# Side-chain replacements in a nanobody designed against the PDZ domain of PDLIM3

The target was the PDZ domain of human PDZ and LIM domain protein 3.

Target sequence: MPQTVILPGPAPWGFRLSGGIDFNQPLVITRITPGSKAAAANLCPGDVILAIDGFGTESMTHADAQDRIKAAAHQLCLKIDRGE

Starting nanobody, numbered sequentially along the chain: QVQLQESGGGLVQAGGSLRLSCAASGGTISSYDMAWFRQAPGKAREFAAGIGGTDGFTDYEDSVKGRFTISRDNAKNTMYLQMNSLKPEDTAVYYCAAVEGDGIGDLRTAQRYDYWGKGTQVTVSS

The two are predicted to dock like this:
């Protein structure tokens, strides 16, 4: 079931991602930095990012996703799917 | 424009060690995401190890975890790969790669990297 995770700003958020429409792959969290905001919010490797600050990711390139994450200032809101 | 040059490859017996170097010129790499990729004969290029420029995050392919250590010396503008307990299956051409780090992009995605070295051969005999 999709979940909404809110990370308090400012960056850095403490996760890395792979994928995007330009790679024909979903956007997936691949790393969580120990002790980071992402770790405190219980984000996990393998989480699929469905939306970034309310914008759906299905048509985002890798760079589009990076740009939206970088643009987040006061908080970052992710909708994620953990594949259950 | 950054240029990368690998060195330190060679022939080594199984169980031995090598240290690869990736020296950068034409720009400072302290903020760059960097990685080592390797390509065995007849196989696709694969990720071996990576290091994040801004967060210092290190990542390793499962088959090398615990045996390889990636590091960076910013004063020398050089990245290293310490390879211990080498196995014949580690035989490959090893490439260093670099891209301006943003703290977000995956270290394993080869298409992200703008700058590539020419590669250094590592051969592990049984």
């Amino acid at each position: 079931m999709p979940q909404t995770v809110i990370l308090p700003g400012p960056a850095p958020w403490g996760f890395r991602l792979s994928g995007g429409i330009d790679f024909n792959q979903p956007l997936v969290i691949t790393r969580i930095t120990p002790g980071s905001k992402a770790a405190a919010a219980n984000l996990c490797p393998g989480d699929v990012i469905l939306a970034i600050d309310g914008f759906g990711t299905e048509s985002m390139t890798h760079a589009d996703a990076q740009d939206r994450i970088k643009a987040a200032a006061h908080q970052l809101c992710l909708k994620i799917d953990r594949g259950e | 424009q950054v240029q990368l040059q690998e060195s330190g490859g060679g022939l080594v017996q199984a169980g031995g060690s090598l240290r690869l170097s990736c020296a950068a010129s034409g720009g400072t790499i302290s903020s760059y995401d960097m990685a080592w990729f390797r390509q065995a004969p007849g196989k696709a290029r694969e990720f071996a190890a990576g290091i994040g420029g801004t967060d210092g995050f290190t990542d390793y392919e499962d088959s090398v975890k615990g045996r390889f250590t990636i590091s960076r010396d910013n004063a020398k503008n050089t990245m290293y790969l310490q390879m211990n307990s080498l196995k014949p299956e580690d035989t490959a051409v090893y490439y260093c790669a670099a891209v301006e780090g943003d703290g977000i992009g995956d270290l394993r995605t080869a298409q992200r990297y703008d700058y590539w070295g020419k590669g250094t051969q590592v051969t592990v005999s049984s």

All structures and effects described here came from computational prediction, and none was measured.

## CDR2 and the edge of CDR3

The first variant put isoleucine in place of Gly53, a CDR2 residue that grazed the target's Arg16. With this replacement, the starting design was predicted to be roughly matched as a binder, and it remained the working design. Isoleucine also only grazed Arg16, so its added bulk apparently found little to grip.

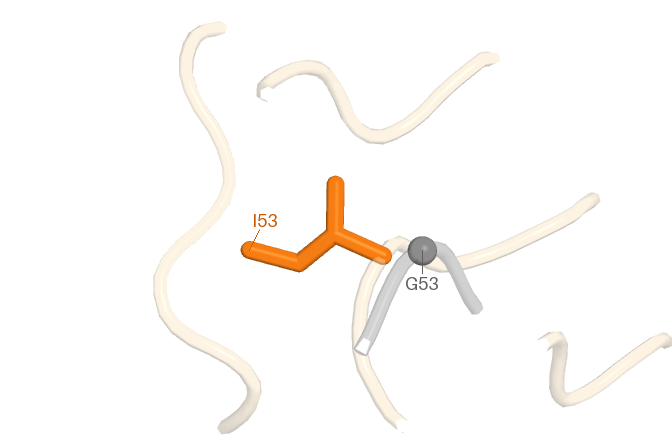
Isoleucine in place of Gly53, with no target residue near enough to draw; close-ups show old side chains in gray, new ones in orange and target residues in blue. Throughout, dashed lines are the polar contacts of just the one model drawn; some don't hold up in repeat predictions, and the text doesn't count them.

The next variant had asparagine in place of Asp55, which formed a salt bridge with the target's Arg16, and leucine in place of CDR3 Asp102, which hydrogen-bonded to target Gln66 and lay against Lys70. Binding was evaluated for the pair, which hurt it in the prediction. The variant could not be placed reliably on the target. Removing negative charges from beside basic residues may have been responsible, though neither replacement was isolated.

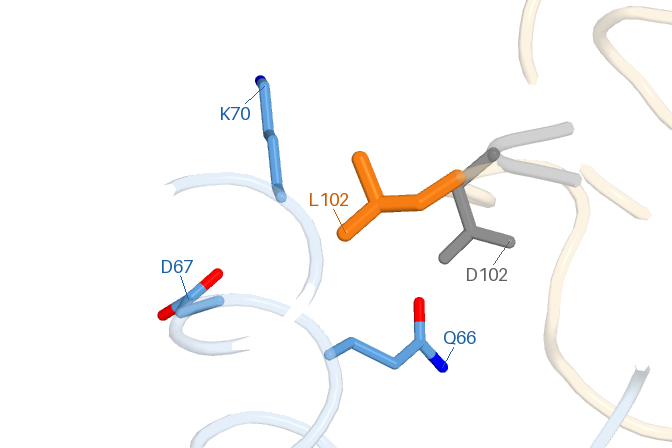
Leucine in place of Asp102, with target Gln66, Asp67 and Lys70.

## CDR3 between the target's strand and helix

Phenylalanine in place of Gly105, whose backbone hydrogen-bonded to the target's Arg16, was combined with glutamate in place of Ala110, which had no lasting contact. Applied to this binder, the pair yielded a tighter predicted complex and became the working design. Phe105 kept the backbone bond and settled against target Leu17, Ser18 and Leu27 and the helix residues His62, Ala65 and Gln66, while Glu110 found no partner. The binder's Asp102 shifted from Lys70 toward Gln66, and Asp106 left Ser18. The ring probably filled a pocket that glycine had left empty, although a contribution from Glu110 could not be excluded.

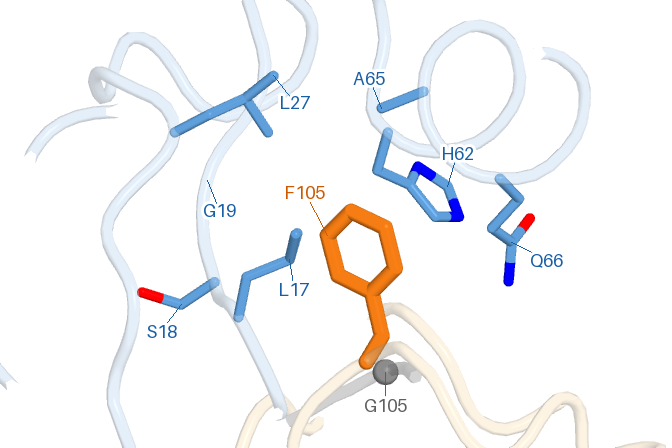
Phenylalanine in place of Gly105, with target Leu17, Ser18, Leu27, His62, Ala65 and Gln66.

Valine was then tried in place of Ile104, which paired its backbone with the target's Leu17 and rested against Leu17, Ile69 and Lys70. The working design was predicted to remain the better binder. Valine kept the backbone pairing and exchanged Lys70 for Phe15, but the binder's Phe105 lost Ser18 and Leu27, and Asp102 eased away from Gln66. In this background, the shorter side chain may have changed how the loop sat.

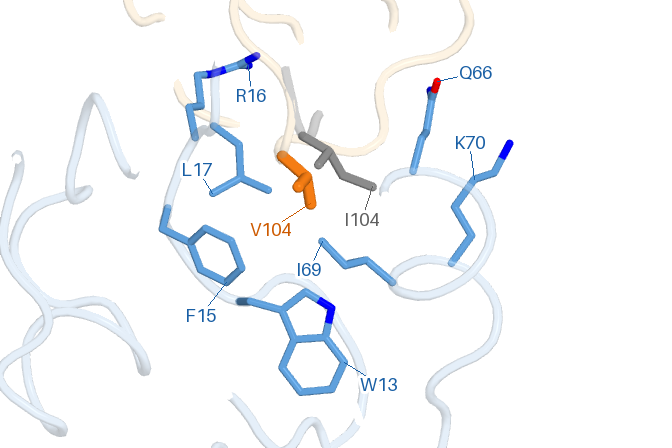
Valine in place of Ile104, with target Trp13, Phe15, Leu17, Ile69 and Lys70.

## Around the target's Arg16 and the groove

Glutamine was placed alone in place of Asp33, the CDR1 residue that formed a salt bridge with the target's Arg16. This greatly hurt predicted binding, and no dependable binding geometry emerged. Glutamine can hydrogen-bond but is longer and uncharged, which suggested that Arg16 needed a well-positioned carboxylate here.

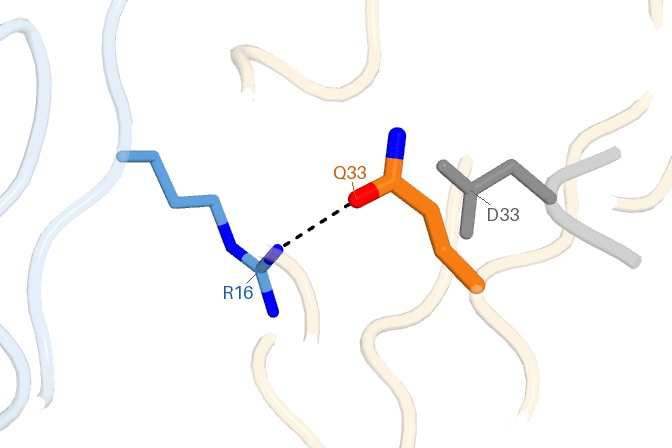
Glutamine in place of Asp33, with target Arg16.

Another variant carried tyrosine in place of Phe57, tyrosine in place of Asp102 and alanine in place of Leu107. The old residues had, respectively, leaned on the target's Arg16 and Arg31, hydrogen-bonded to Gln66 and brushed Arg16. Together the replacements yielded a far looser predicted binder whose position was uncertain. A bulky ring beside the helix or reduced cover over Arg16 could have contributed, but the causes could not be separated.

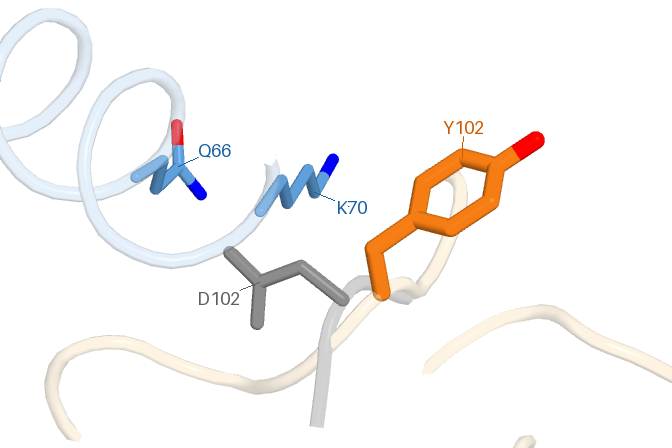
Tyrosine in place of Asp102, overlaid on the earlier design's pose, with target Gln66 and Lys70.

Arginine in place of Asp55, a salt-bridge partner of the target's Arg16, came with glutamate in place of Asp102, which bonded to Gln66, and tyrosine in place of Arg112, which skimmed His62 and Gln66. The working design was predicted to be by far the better binder, and the variant had no reliable placement. Repulsion between Arg55 and the target's Arg16 was a plausible cause, though it was not tested alone.

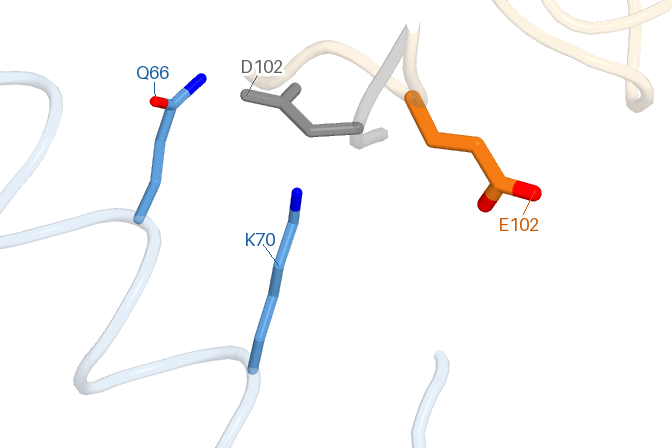
Glutamate in place of Asp102, overlaid on the earlier design's pose, with target Gln66 and Lys70.

Binding was next evaluated for isoleucine in place of Thr58, threonine in place of Ile104 and asparagine in place of Gln111. Thr58 had no regular partner, Ile104 sat against the target's Leu17, Ile69 and Lys70, and Gln111 rested on Phe23. The set sharply hurt predicted binding and left the complex poorly defined. Threonine would bring a hydroxyl into largely nonpolar surroundings, a likely cost, although the other replacements may have mattered too.

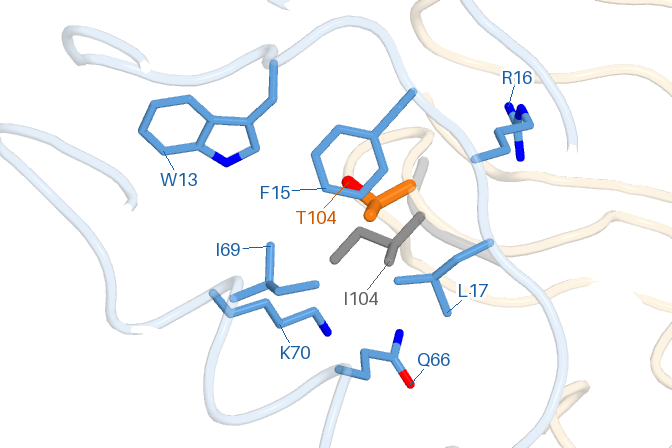
Threonine in place of Ile104, with target Trp13, Phe15, Leu17, Ile69 and Lys70.

## The strand face and the target's Phe23

Methionine in place of Phe57, which lay against the target's Arg16 and Arg31, was joined by alanine in place of Gly103, which grazed Phe15 and Arg16, and phenylalanine in place of Leu107, which grazed Arg16. These yielded a looser predicted binder. Met57 met Arg31 and Thr33, Ala103 remained marginal, and Phe107 pressed against Arg16. The binder's Thr58 also gained a backbone hydrogen bond to Arg31, and Asp106 regained Ser18. The contacts did not explain the decline.

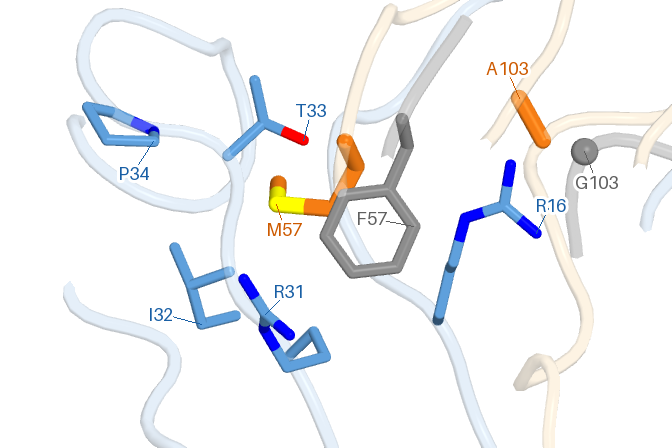
Methionine in place of Phe57 and alanine in place of Gly103, with target Arg16, Arg31 and Thr33.

Isoleucine was tried in place of Thr109, which rested on the target's Phe23. The working design was predicted to stay ahead. Ile109 kept Phe23 and also reached Ser18, so the added contact brought no benefit. This spot may have suited a smaller, more polar side chain.

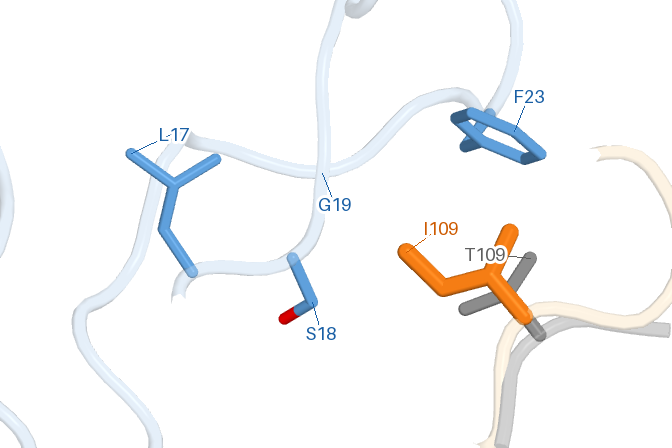
Isoleucine in place of Thr109, with target Ser18 and Phe23.

Binding was evaluated for lysine in place of Arg112, which lightly touched the target's His62 and Gln66. The replacement helped predicted binding and entered the working design. The binder's Gly103 gained a backbone hydrogen bond to Arg16, while Phe57 lost Arg16 and Asp102 lost Gln66. Lys112 itself lay near the like-charged Arg16, so any benefit was probably indirect, perhaps through a resettling of CDR3.

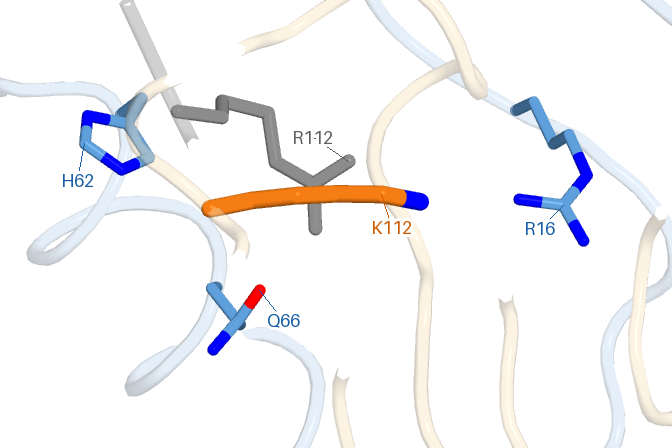
Lysine in place of Arg112, with target Arg16, His62 and Gln66.

## The groove and its flanking loops

One variant combined tyrosine in place of Thr54, valine in place of Ile104 and isoleucine in place of Thr109. Thr54 had no persistent contact, Ile104 lay against the target's Leu17 and Ile69, and Thr109 lay against Phe23. The combination yielded a much looser predicted binder that could not be docked with confidence. Both CDR3 replacements had been unfavorable singly, and their costs may have added up.

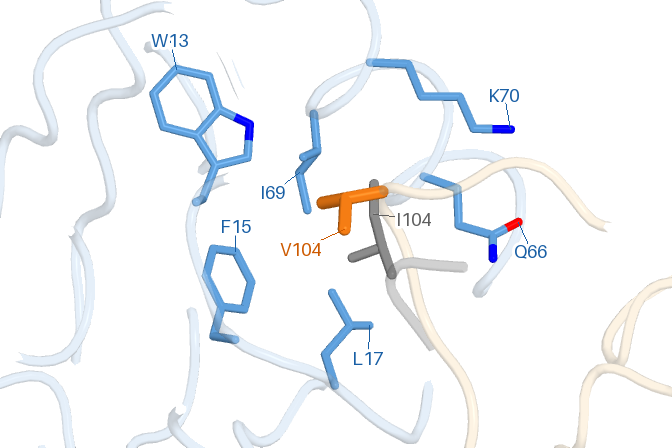
Valine in place of Ile104 in the Tyr54 and Ile109 variant, with target Phe15, Leu17 and Ile69.

Tyrosine in place of Thr54 and valine in place of Ile104 were then combined with asparagine in place of Arg108, which, like Thr54, had no regular target partner. The working design was predicted to be outperformed, and all three replacements were carried forward. Val104 kept its backbone pairing with the target's Leu17 and nestled among Phe15, Leu17 and Ile69, while the binder's Asp106 gained a hydrogen bond and close contact with Thr30. Neither Tyr54 nor Asn108 engaged the target. Relative to the previous variant, keeping Thr109, introducing Asn108 or both made the difference. Valine's value therefore seemed to depend on its surroundings.

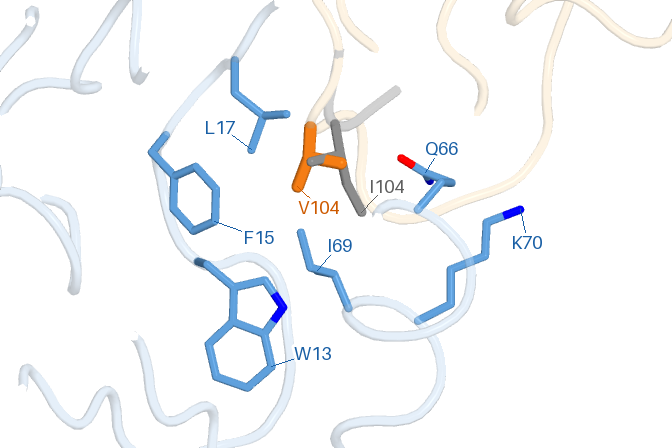
Valine in place of Ile104 in the Tyr54 and Asn108 variant, with target Phe15, Leu17 and Ile69.

Glutamate in place of Asp102, by then only grazing the target's Ala11 and Lys70, was evaluated with leucine in place of Phe105, which occupied the pocket between strand and helix. The pair greatly hurt predicted binding. Glu102 held no contact. Leu105 kept the backbone bond to Arg16 and touched Leu17, His62 and Gln66, but no longer reached Ser18, Leu27 or Ala65, suggesting an underfilled pocket.

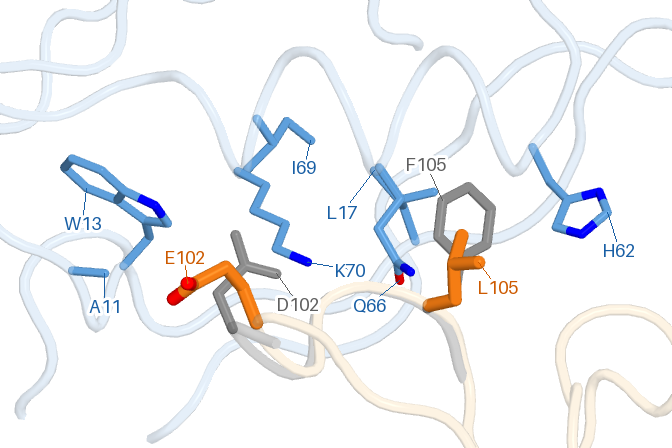
Leucine in place of Phe105 and glutamate in place of Asp102, with target Ala11, Leu17, His62, Gln66 and Lys70.

Isoleucine alone in place of the pocket-filling Phe105 yielded a far looser predicted binder. It kept the same target contacts as leucine and likewise missed Ser18, Leu27 and Ala65. Hydrophobicity without the ring's reach was apparently insufficient.

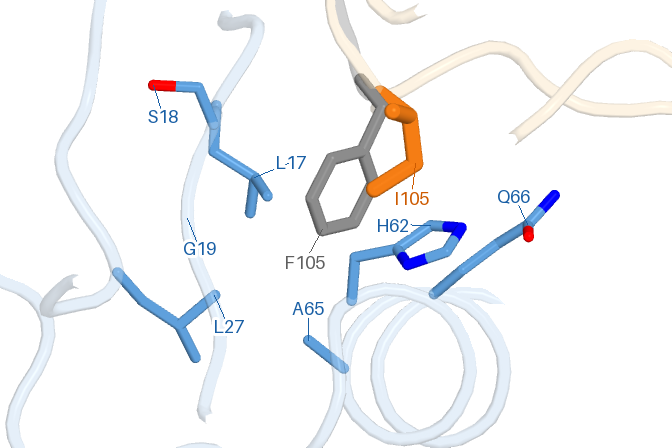
Isoleucine in place of Phe105, with target Leu17, Ser18, Leu27, His62, Ala65 and Gln66.

Leucine in place of Tyr54 was paired with tyrosine in place of CDR3 Glu100, neither old residue having a stable target contact. The working design was predicted to remain the better binder. Leu54 reached the target's Pro12 and Tyr100 found no partner, which left the decline unexplained.

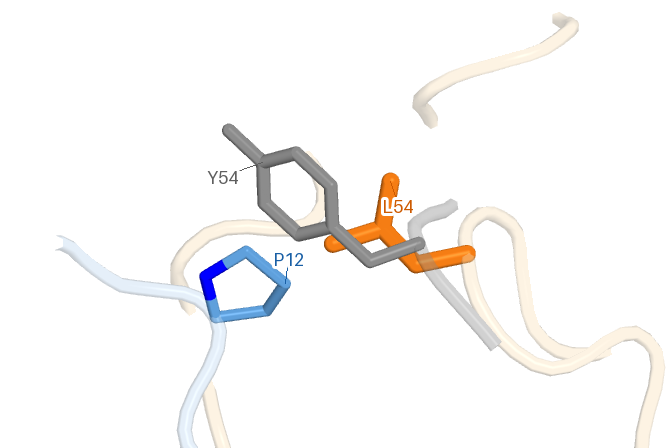
Leucine in place of Tyr54, with target Pro12.

Binding was evaluated for phenylalanine in place of Val104, which sat among the target's Phe15, Leu17 and Ile69, together with tyrosine in place of Phe105 in the adjoining pocket. Predicted binding suffered greatly, and no trustworthy arrangement was found. A ring at 104 may have crowded the groove, or the hydroxyl at 105 may have been buried without a partner.

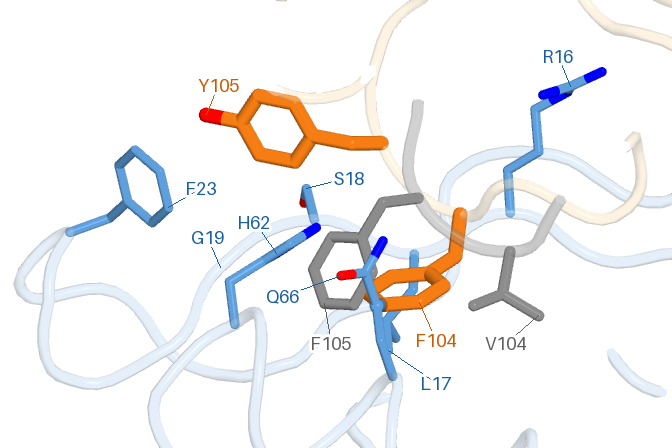
Tyrosine in place of Phe105 and phenylalanine in place of Val104, with target Arg16, Leu17, Ser18, His62 and Gln66.

Leucine was also applied alone in place of Phe105, whose ring spanned from the target's Leu17 and Leu27 to the helix. It yielded a much looser predicted binder, this time without a reliable placement. Leucine was thus unfavorable even with Asp102 retained, consistent with a need for the ring.

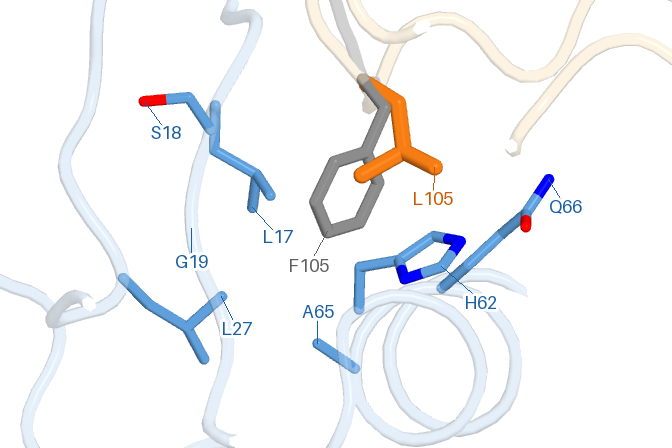
Leucine in place of Phe105, with target Leu17, Ser18, Leu27, His62, Ala65 and Gln66.

## The whole interface

The best design carried Tyr54, Val104, Phe105, Asn108, Glu110 and Lys112. It was predicted to bind far better than the starting nanobody, with moderate confidence in the modelled interface.

Final sequence: QVQLQESGGGLVQAGGSLRLSCAASGGTISSYDMAWFRQAPGKAREFAAGIGGYDGFTDYEDSVKGRFTISRDNAKNTMYLQMNSLKPEDTAVYYCAAVEGDGVFDLNTEQKYDYWGKGTQVTVSS

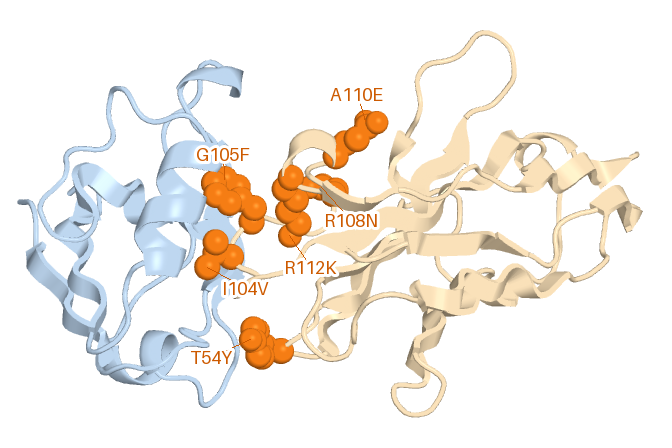
The final complex, with the target in pale blue, the binder in pale orange and side chains that differ from the start as orange spheres.

The predictions favored a CDR3 lying along the target's strand, with the backbones of binder residues 103 to 106 hydrogen-bonded to Arg16 and Leu17, and Asp106 bonded to Thr30. Position 105 called for phenylalanine, which reached target Ser18, Leu27 and Ala65 where leucine and isoleucine fell short. Position 104 suited a branched nonpolar side chain against Leu17 and Ile69, either isoleucine or valine depending on the background. Variants with threonine or phenylalanine there fared poorly, though each carried other replacements.

Around the target's Arg16, the predictions favored keeping the binder's Asp33 and, on less direct evidence, Asp55. Phe57 against Arg31, Leu107 against Arg16, and Thr109 and Gln111 against Phe23 completed the interface, and lysine was preferred to arginine at 112. The changes to avoid were removing the acids beside Arg16, giving up the ring at 105 and placing isoleucine at 109.